# Substitutions in a minibinder against the toxin RelE

## The starting design

The starting design is a 73-residue minibinder that lays its second helix across a largely helical face of RelE, a bacterial addiction module toxin. All structures and binding effects described here are inferred by computation, not observed in experiments.

Target sequence: MLKPIIWIGSSLKDLKEFPKEVQREFGYALCQAQMNKKHHRTNPLKGFDGVMEIVSDYDKDTYRGIYTYKLGVNIYVLHTFKKKSKKGIKTPKEEIEVIKQRLKRAKEIAEGK

Starting binder sequence: NKELEIKKPILEAILDKIIKEEEEAIKKIKEESGDPESEETKKKIKKVENVFDPYKFKVLQALFEIRLLMEDN

This is the structural model for those sequences.
Amino acid sequence: MLKPIIWIGSSLKDLKEFPKEVQREFGYALCQAQMNKKHHRTNPLKGFDGVMEIVSDYDKDTYRGIYTYKLGVNIYVLHTFKKKSKKGIKTPKEEIEVIKQRLKRAKEIAEGK
Amino acid sequence: NKELEIKKPILEAILDKIIKEEEEAIKKIKEESGDPESEETKKKIKKVENVFDPYKFKVLQALFEIRLLMEDN
Repeated sequence: MLKPIIWIGSSLKDLKEFPKEVQREFGYALCQAQMNKKHHRTNPLKGFDGVMEIVSDYDKDTYRGIYTYKLGVNIYVLHTFKKKSKKGIKTPKEEIEVIKQRLKRAKEIAEGK
Repeated sequence: NKELEIKKPILEAILDKIIKEEEEAIKKIKEESGDPESEETKKKIKKVENVFDPYKFKVLQALFEIRLLMEDN
């Protein structure tokens, strides 16, 4: 069974502003997720259950796409954002707060609220 | 873009047909098997899945690209 993609908040709008090569790599990973497959450029997001992070490097920047696959029959894309290339820099706290807020929203949608 | 609005349901219908053809092939394998849970039967099913997966993926990629080109609602 293929899982539809639901875009939370501005996650799709933000993705559309990224380089085309990043958009294509995110598309590849998300289409694999729709088929219940894991793209090799995805990892579990630390501190979250059932949430995956797509990592795409382009030029000197890293782009990240955050999605969950555990909420019912859908893939929820929670956040897409650019992180400047700096070694060892964690995901900024503001991005984590966006993810938390949108995960709550995705859970509400999955529960029919 | 009205061309995208026309292409989307056509691609969705193609995807549905691919999925249904895969399901029919798997059903036939299970019906013809003396033991549907056998390793031999599972291998046959996996071979069918490997044949259909690239086509499903190609259509999904096309649908994804249409979504990127459509205006937000």

Along binder helix 2, K56, F57 and L60 gather around target M35, with F57 also reaching target Y28, C31 and Q32, and L60 reaching target L2, C31 and Q34. Binder F64 lies over target I5, W7, G27, L30 and C31. Further on, binder R67 meets target L12, and binder L68 meets target L15 and Q23. From helix 1, binder L15 and I19 cover target L2.

At the polar edges, binder D53 forms a salt bridge with target K37. Target K16 makes a salt bridge with binder D72 and a backbone hydrogen bond with binder M70, and lies near the like charge of binder R67.

Each step makes substitutions in the reference, the best design so far, and is compared with it. Residues belong to the binder unless marked as the target's.

## Step 1: F64L and M70Q

F64L with M70Q is expected to hurt binding greatly. Leucine at 64 in helix 2 still meets target W7, G27 and C31, but loses target I5 and L30. In the terminal loop, Q70 keeps the backbone hydrogen bond to target K16. The smaller side chain at 64 is therefore the likelier cause.

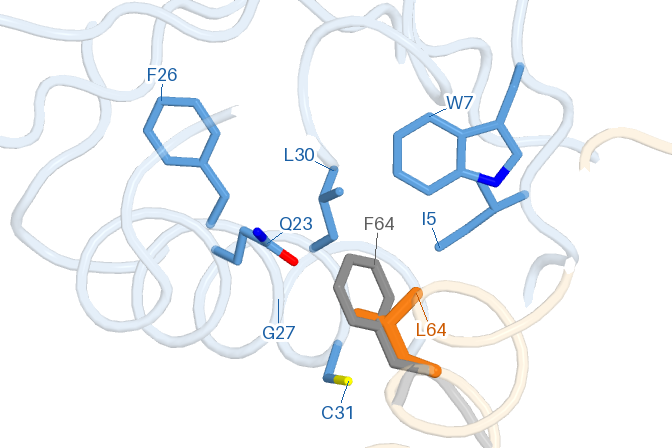
F64L near target I5, W7, G27, L30 and C31, with the old side chain in gray, the new one in orange and target residues in blue. Throughout, dashed lines are the polar contacts of just the one model drawn; the description keeps to bonds found in a majority of the models.

## Step 2: L15F and E71I

With L15F and E71I, computed binding goes down. F15 still contacts target L2, but I19 loses that contact and F64 loses target C31, so the bulkier ring may disturb its neighbors. In the loop, I71 gives up the glutamate's faint contact with target K16.

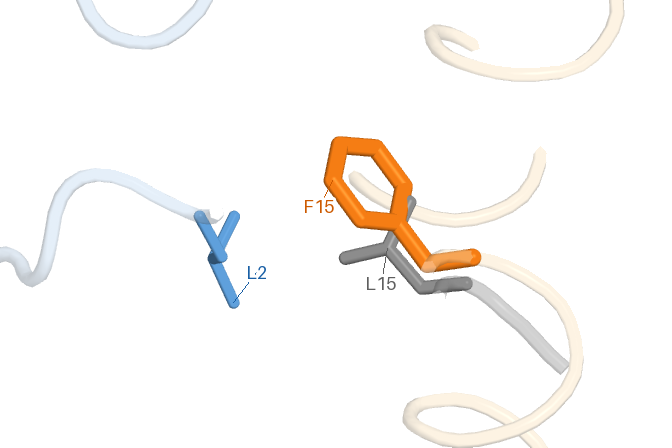
L15F beside target L2.

## Step 3: K56R and F64L

Combining K56R and F64L sends computed binding sharply down. In the reference, K56 lies against target M35 and F64 covers the patch around target G27. The variant cannot be placed reliably, so its contacts offer no explanation, although it shares F64L with step 1.

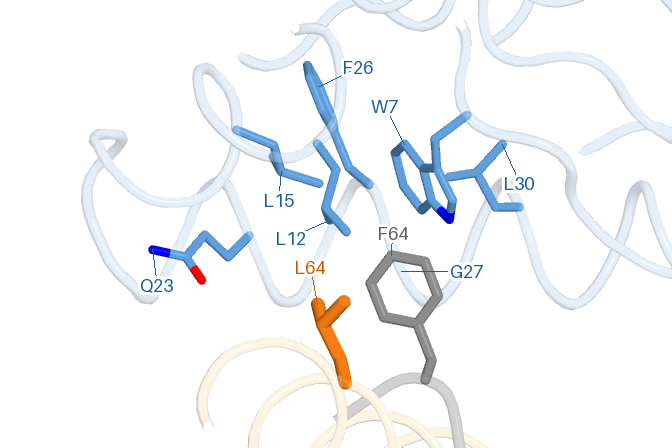
F64L with target W7, L15, G27 and L30.

## Step 4: F57L and Q61M

F57L with Q61M is expected to help, and this design becomes the reference. The positions are one turn apart on helix 2. L57 keeps target Y28, C31 and M35 while releasing target Q32. Where Q61 only grazed target Y28 and C31, M61 rests against both and against target G27.

Two flexible nonpolar side chains may fit this stretch better than a ring and an amide, though their contributions are not separated. The gain comes even as F64 loses target I5 and C31.

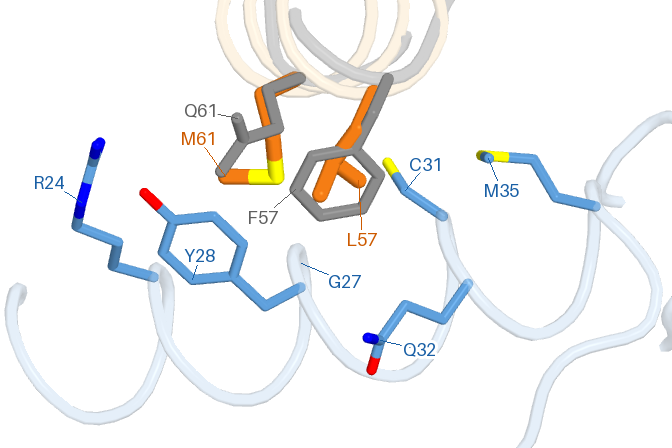
F57L and Q61M against target G27, Y28, C31, Q32 and M35.

## Step 5: F64L and D72N

Computed binding goes down when F64L accompanies D72N. L64 touches target G27 and C31 but not target W7 or L30, and L68 loses target Q23. Position 72 only brushes target K16, before and after. Again, leucine seems too small to span the patch that phenylalanine covers.

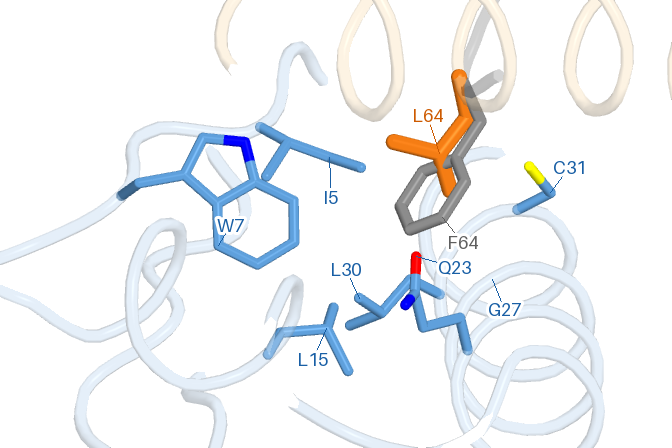
F64L near target W7, Q23, G27, L30 and C31.

## Step 6: R67Q and E71D

R67Q and E71D leave computed binding about level, and the reference stays. Q67, late in helix 2, keeps the arginine's contact with target L12, suggesting that this contact needs no positive charge. D71 remains at the fringe of target K16.

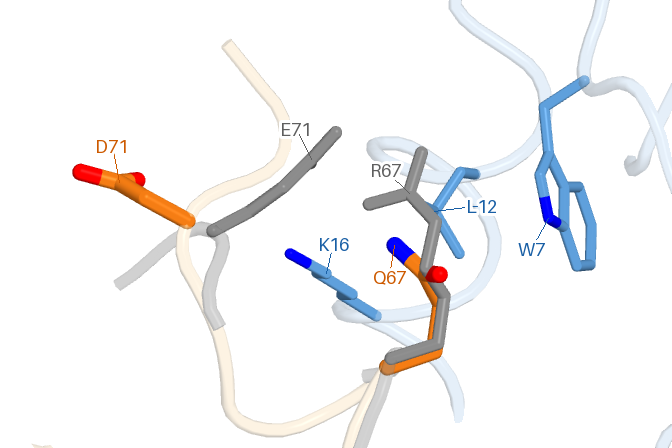
R67Q and E71D near target W7, L12 and K16.

## Step 7: M61R and E71D

Little change in binding is expected from M61R with E71D. R61 holds target Y28 and C31, probably through its aliphatic stem, but loses target G27. Meanwhile F64 gains target I5 and L15, which may compensate. D71 makes no lasting contact with RelE.

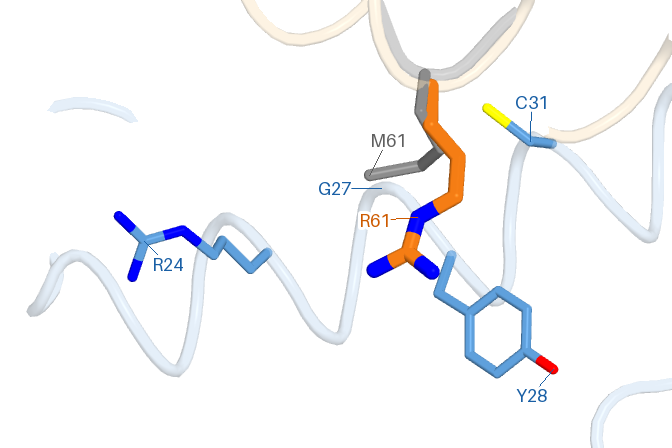
M61R beside target R24, G27, Y28 and C31.

## Step 8: I19T and E65R

After I19T and E65R, computed binding holds steady. The smaller, more polar T19 in helix 1 nearly loses target L2, and R65 in helix 2 gives up the glutamate's marginal contact with target R24. Neither original contact appears essential.

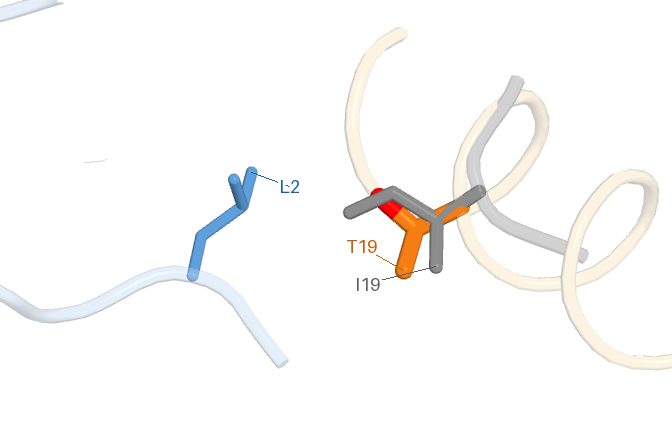
I19T beside target L2.

## Step 9: D53E and E71N

D53E with E71N is expected neither to help nor to hurt. On helix 2, the longer E53 preserves the contact with target M35 and the salt bridge with target K37, and now also leans against that lysine. Either acid seems able to reach it. N71, like E71, only skims target K16.

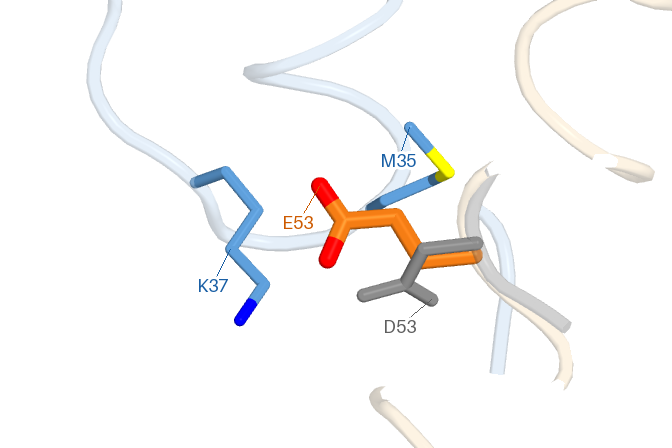
D53E with target M35 and K37.

## Step 10: L60F and D72R

A large drop in computed binding follows L60F and D72R. The variant has no dependable modelled position on RelE, so any cause is conjecture. A ring may crowd the space that L60 fills among target L2, C31, Q34 and M35, and R72 may be repelled by target K16.

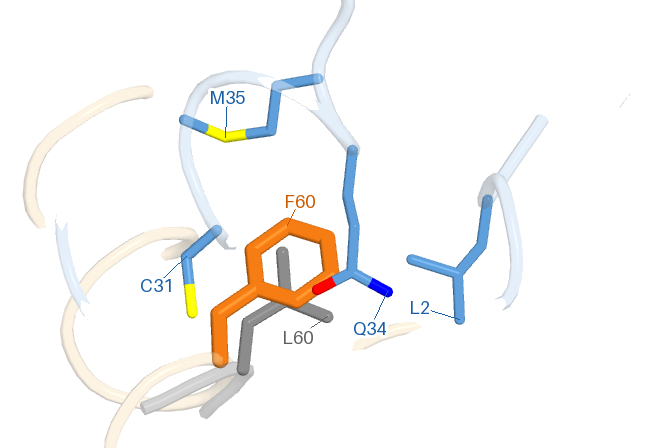
L60F among target L2, C31, Q34 and M35.

## Step 11: K43A and R67K

K43A and R67K make no appreciable difference to computed binding. Position 43, early in helix 2, does not engage RelE with either side chain. K67 retains both the positive charge and the contact with target L12, so the interface changes little.

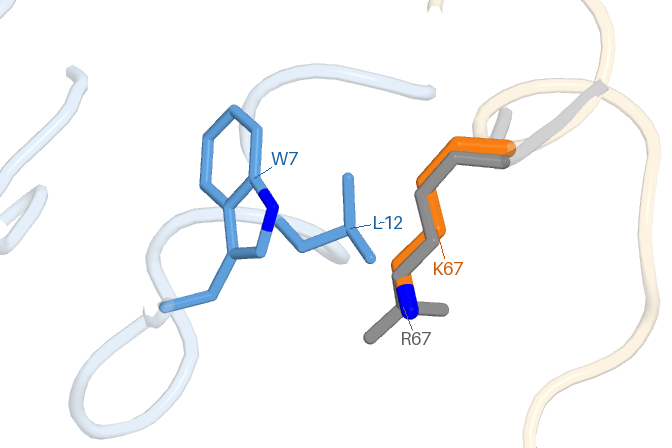
R67K near target W7 and L12.

## Step 12: M61Y and R67E

With M61Y and R67E, computed binding stays much the same. Y61 keeps the methionine's contacts and extends to target R24, while F64 trades target L30 for target L15. E67 has only weak contact with target L12 and K16, forming no salt bridge despite its complementary charge. Gains and losses may cancel.

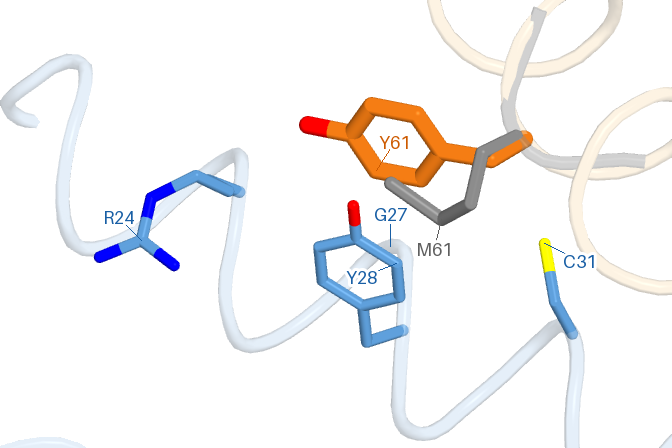
M61Y against target R24, G27, Y28 and C31.

## Step 13: L15A and L57A

L15A with L57A is expected to hurt substantially. A15 no longer reaches target L2, while A57 loses target Y28 and C31 and scarcely meets target M35. Trimming both leucines to methyl groups probably leaves nonpolar surface uncovered, but the cost cannot be divided between them.

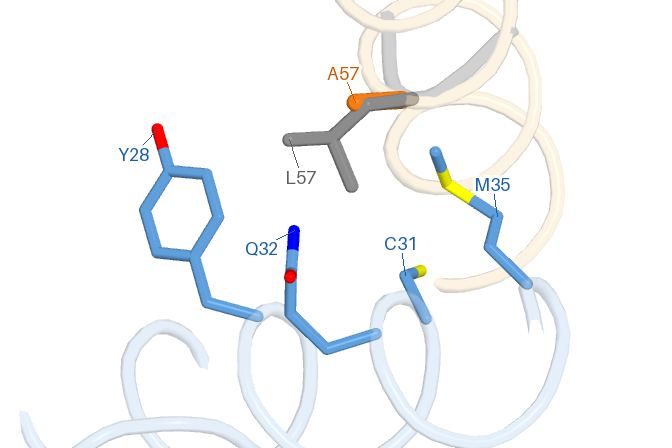
L57A facing target Y28, C31, Q32 and M35.

## Step 14: I19V and M61Q

Computed binding is essentially unchanged by I19V and M61Q. V19 still reaches target L2. Q61 keeps only target C31, and F64 regains target I5. Because restoring the original glutamine is tolerated, F57L may account for much of the gain in step 4, although I19V prevents a clean comparison.

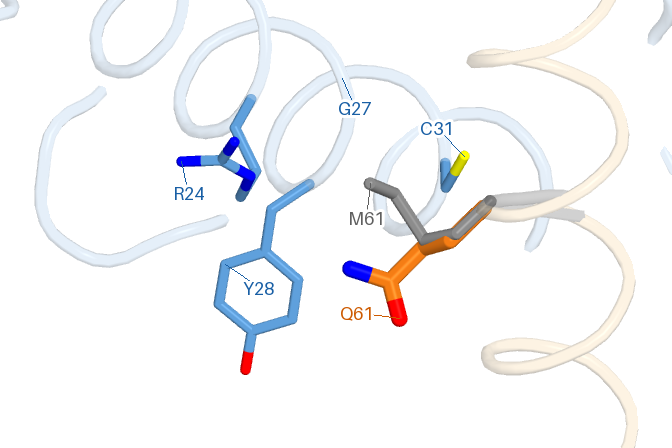
M61Q near target G27, Y28 and C31.

## Step 15: L60M and F64H

L60M and F64H bring computed binding down steeply. M60 keeps all of the leucine's contacts. H64 stays over target G27 and forms a hydrogen bond to the backbone of target Q23, but loses target W7 and L30. The new polar bond is probably a poor exchange for that hydrophobic contact.

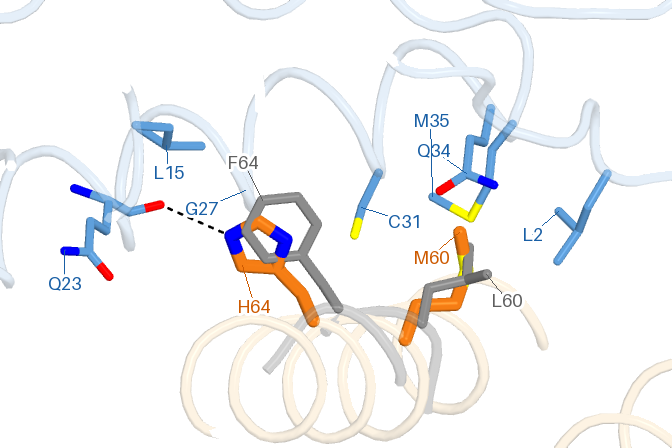
F64H and L60M with target L2, Q23, G27, C31, Q34 and M35.

## Step 16: I19L and E71P

Computed binding goes up with I19L and E71P, and both are carried forward in the new reference. The contacts at these positions do not explain the gain: L19 meets target L2 as isoleucine did, and P71 remains marginal to target K16. Leucine generally favors a helix more than isoleucine does, and proline may stiffen the terminal loop, but neither effect is isolated.

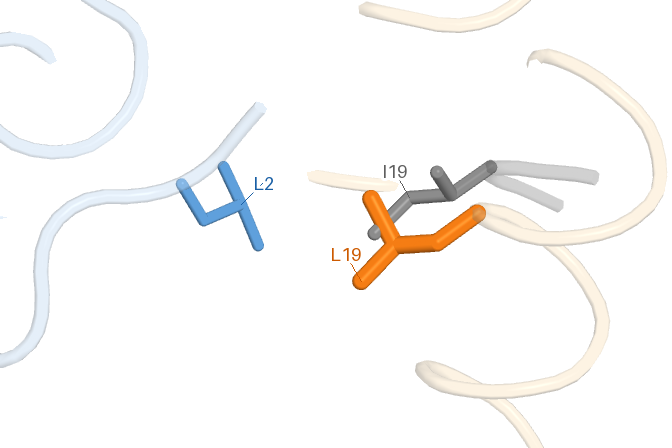
I19L beside target L2.

## Step 17: E39P and R67K

E39P with R67K is expected to have little effect on binding. Position 39, near the start of helix 2, stays clear of RelE. K67 keeps target L12 and no longer holds a positive charge close to target K16, yet no net benefit emerges.

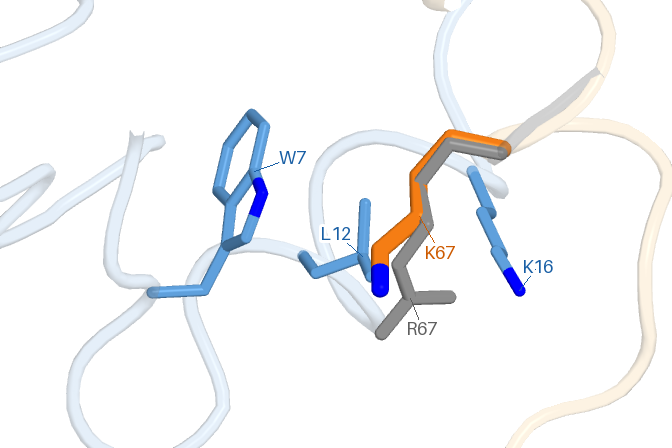
R67K near target W7, L12 and K16.

## Step 18: L19E and E22Y

L19E and E22Y, both in helix 1, leave computed binding about where it was. E19 still lies against target L2, presumably through its methylene groups, and position 22 has no stable contact before or after. Elsewhere, E49 gains a salt bridge with target K37. This tolerance hints that P71 matters in step 16, though the new bridge could mask a loss.

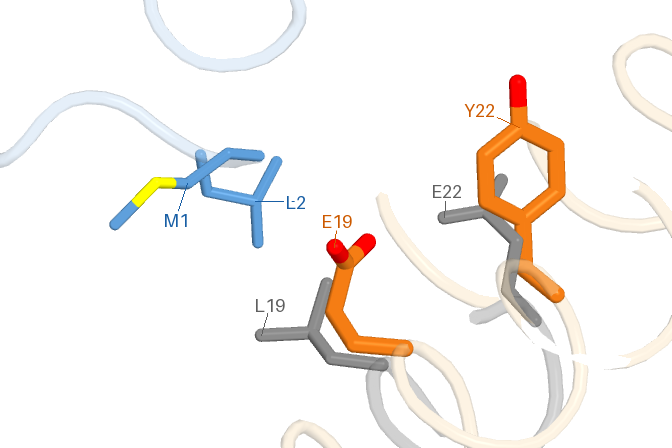
L19E and E22Y with target M1 and L2.

## The resulting design

The best design is the reference from step 16, carrying I19L, F57L, Q61M and E71P. Its computed binding is far above that of the starting design, and its interface is modelled with confidence.

Final binder sequence: NKELEIKKPILEAILDKILKEEEEAIKKIKEESGDPESEETKKKIKKVENVFDPYKLKVLMALFEIRLLMPDN

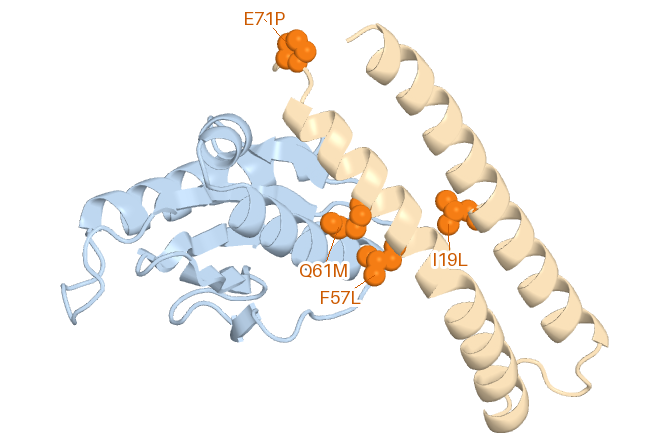
The whole final complex, with the target in pale blue, the binder in pale orange and side chains that differ from the start as orange spheres.

## What RelE wants from a binder

The predictions favor a nonpolar helical face along target G27, Y28, L30, C31 and M35, flanked by target L2 and W7. Every step changes a pair of residues, so single-position preferences are inferences. The best supported is phenylalanine at binder position 64, where a broad ring can lie over target G27, which has no side chain, and reach target W7 and L30. Every variant with leucine or histidine there has lower computed binding.

Leucine is the favored choice at 57 and 60 on the same face, and at 15 against target L2. The predictions argue against pairing alanines at 15 and 57, and for caution with phenylalanine at 15 or 60. Position 61 is more permissive, with arginine, tyrosine and glutamine variants comparable to methionine. Positions 19 and 67 also accept varied chemistry.

At the edges, the best model keeps an acid at 53 for target K37, and proline at 71 in a loop that meets target K16 through a backbone hydrogen bond at 70 and a salt bridge from D72. None of the charge changes tried at the rim yields a predicted gain, so the predictions favor preserving the fit of the hydrophobic center first.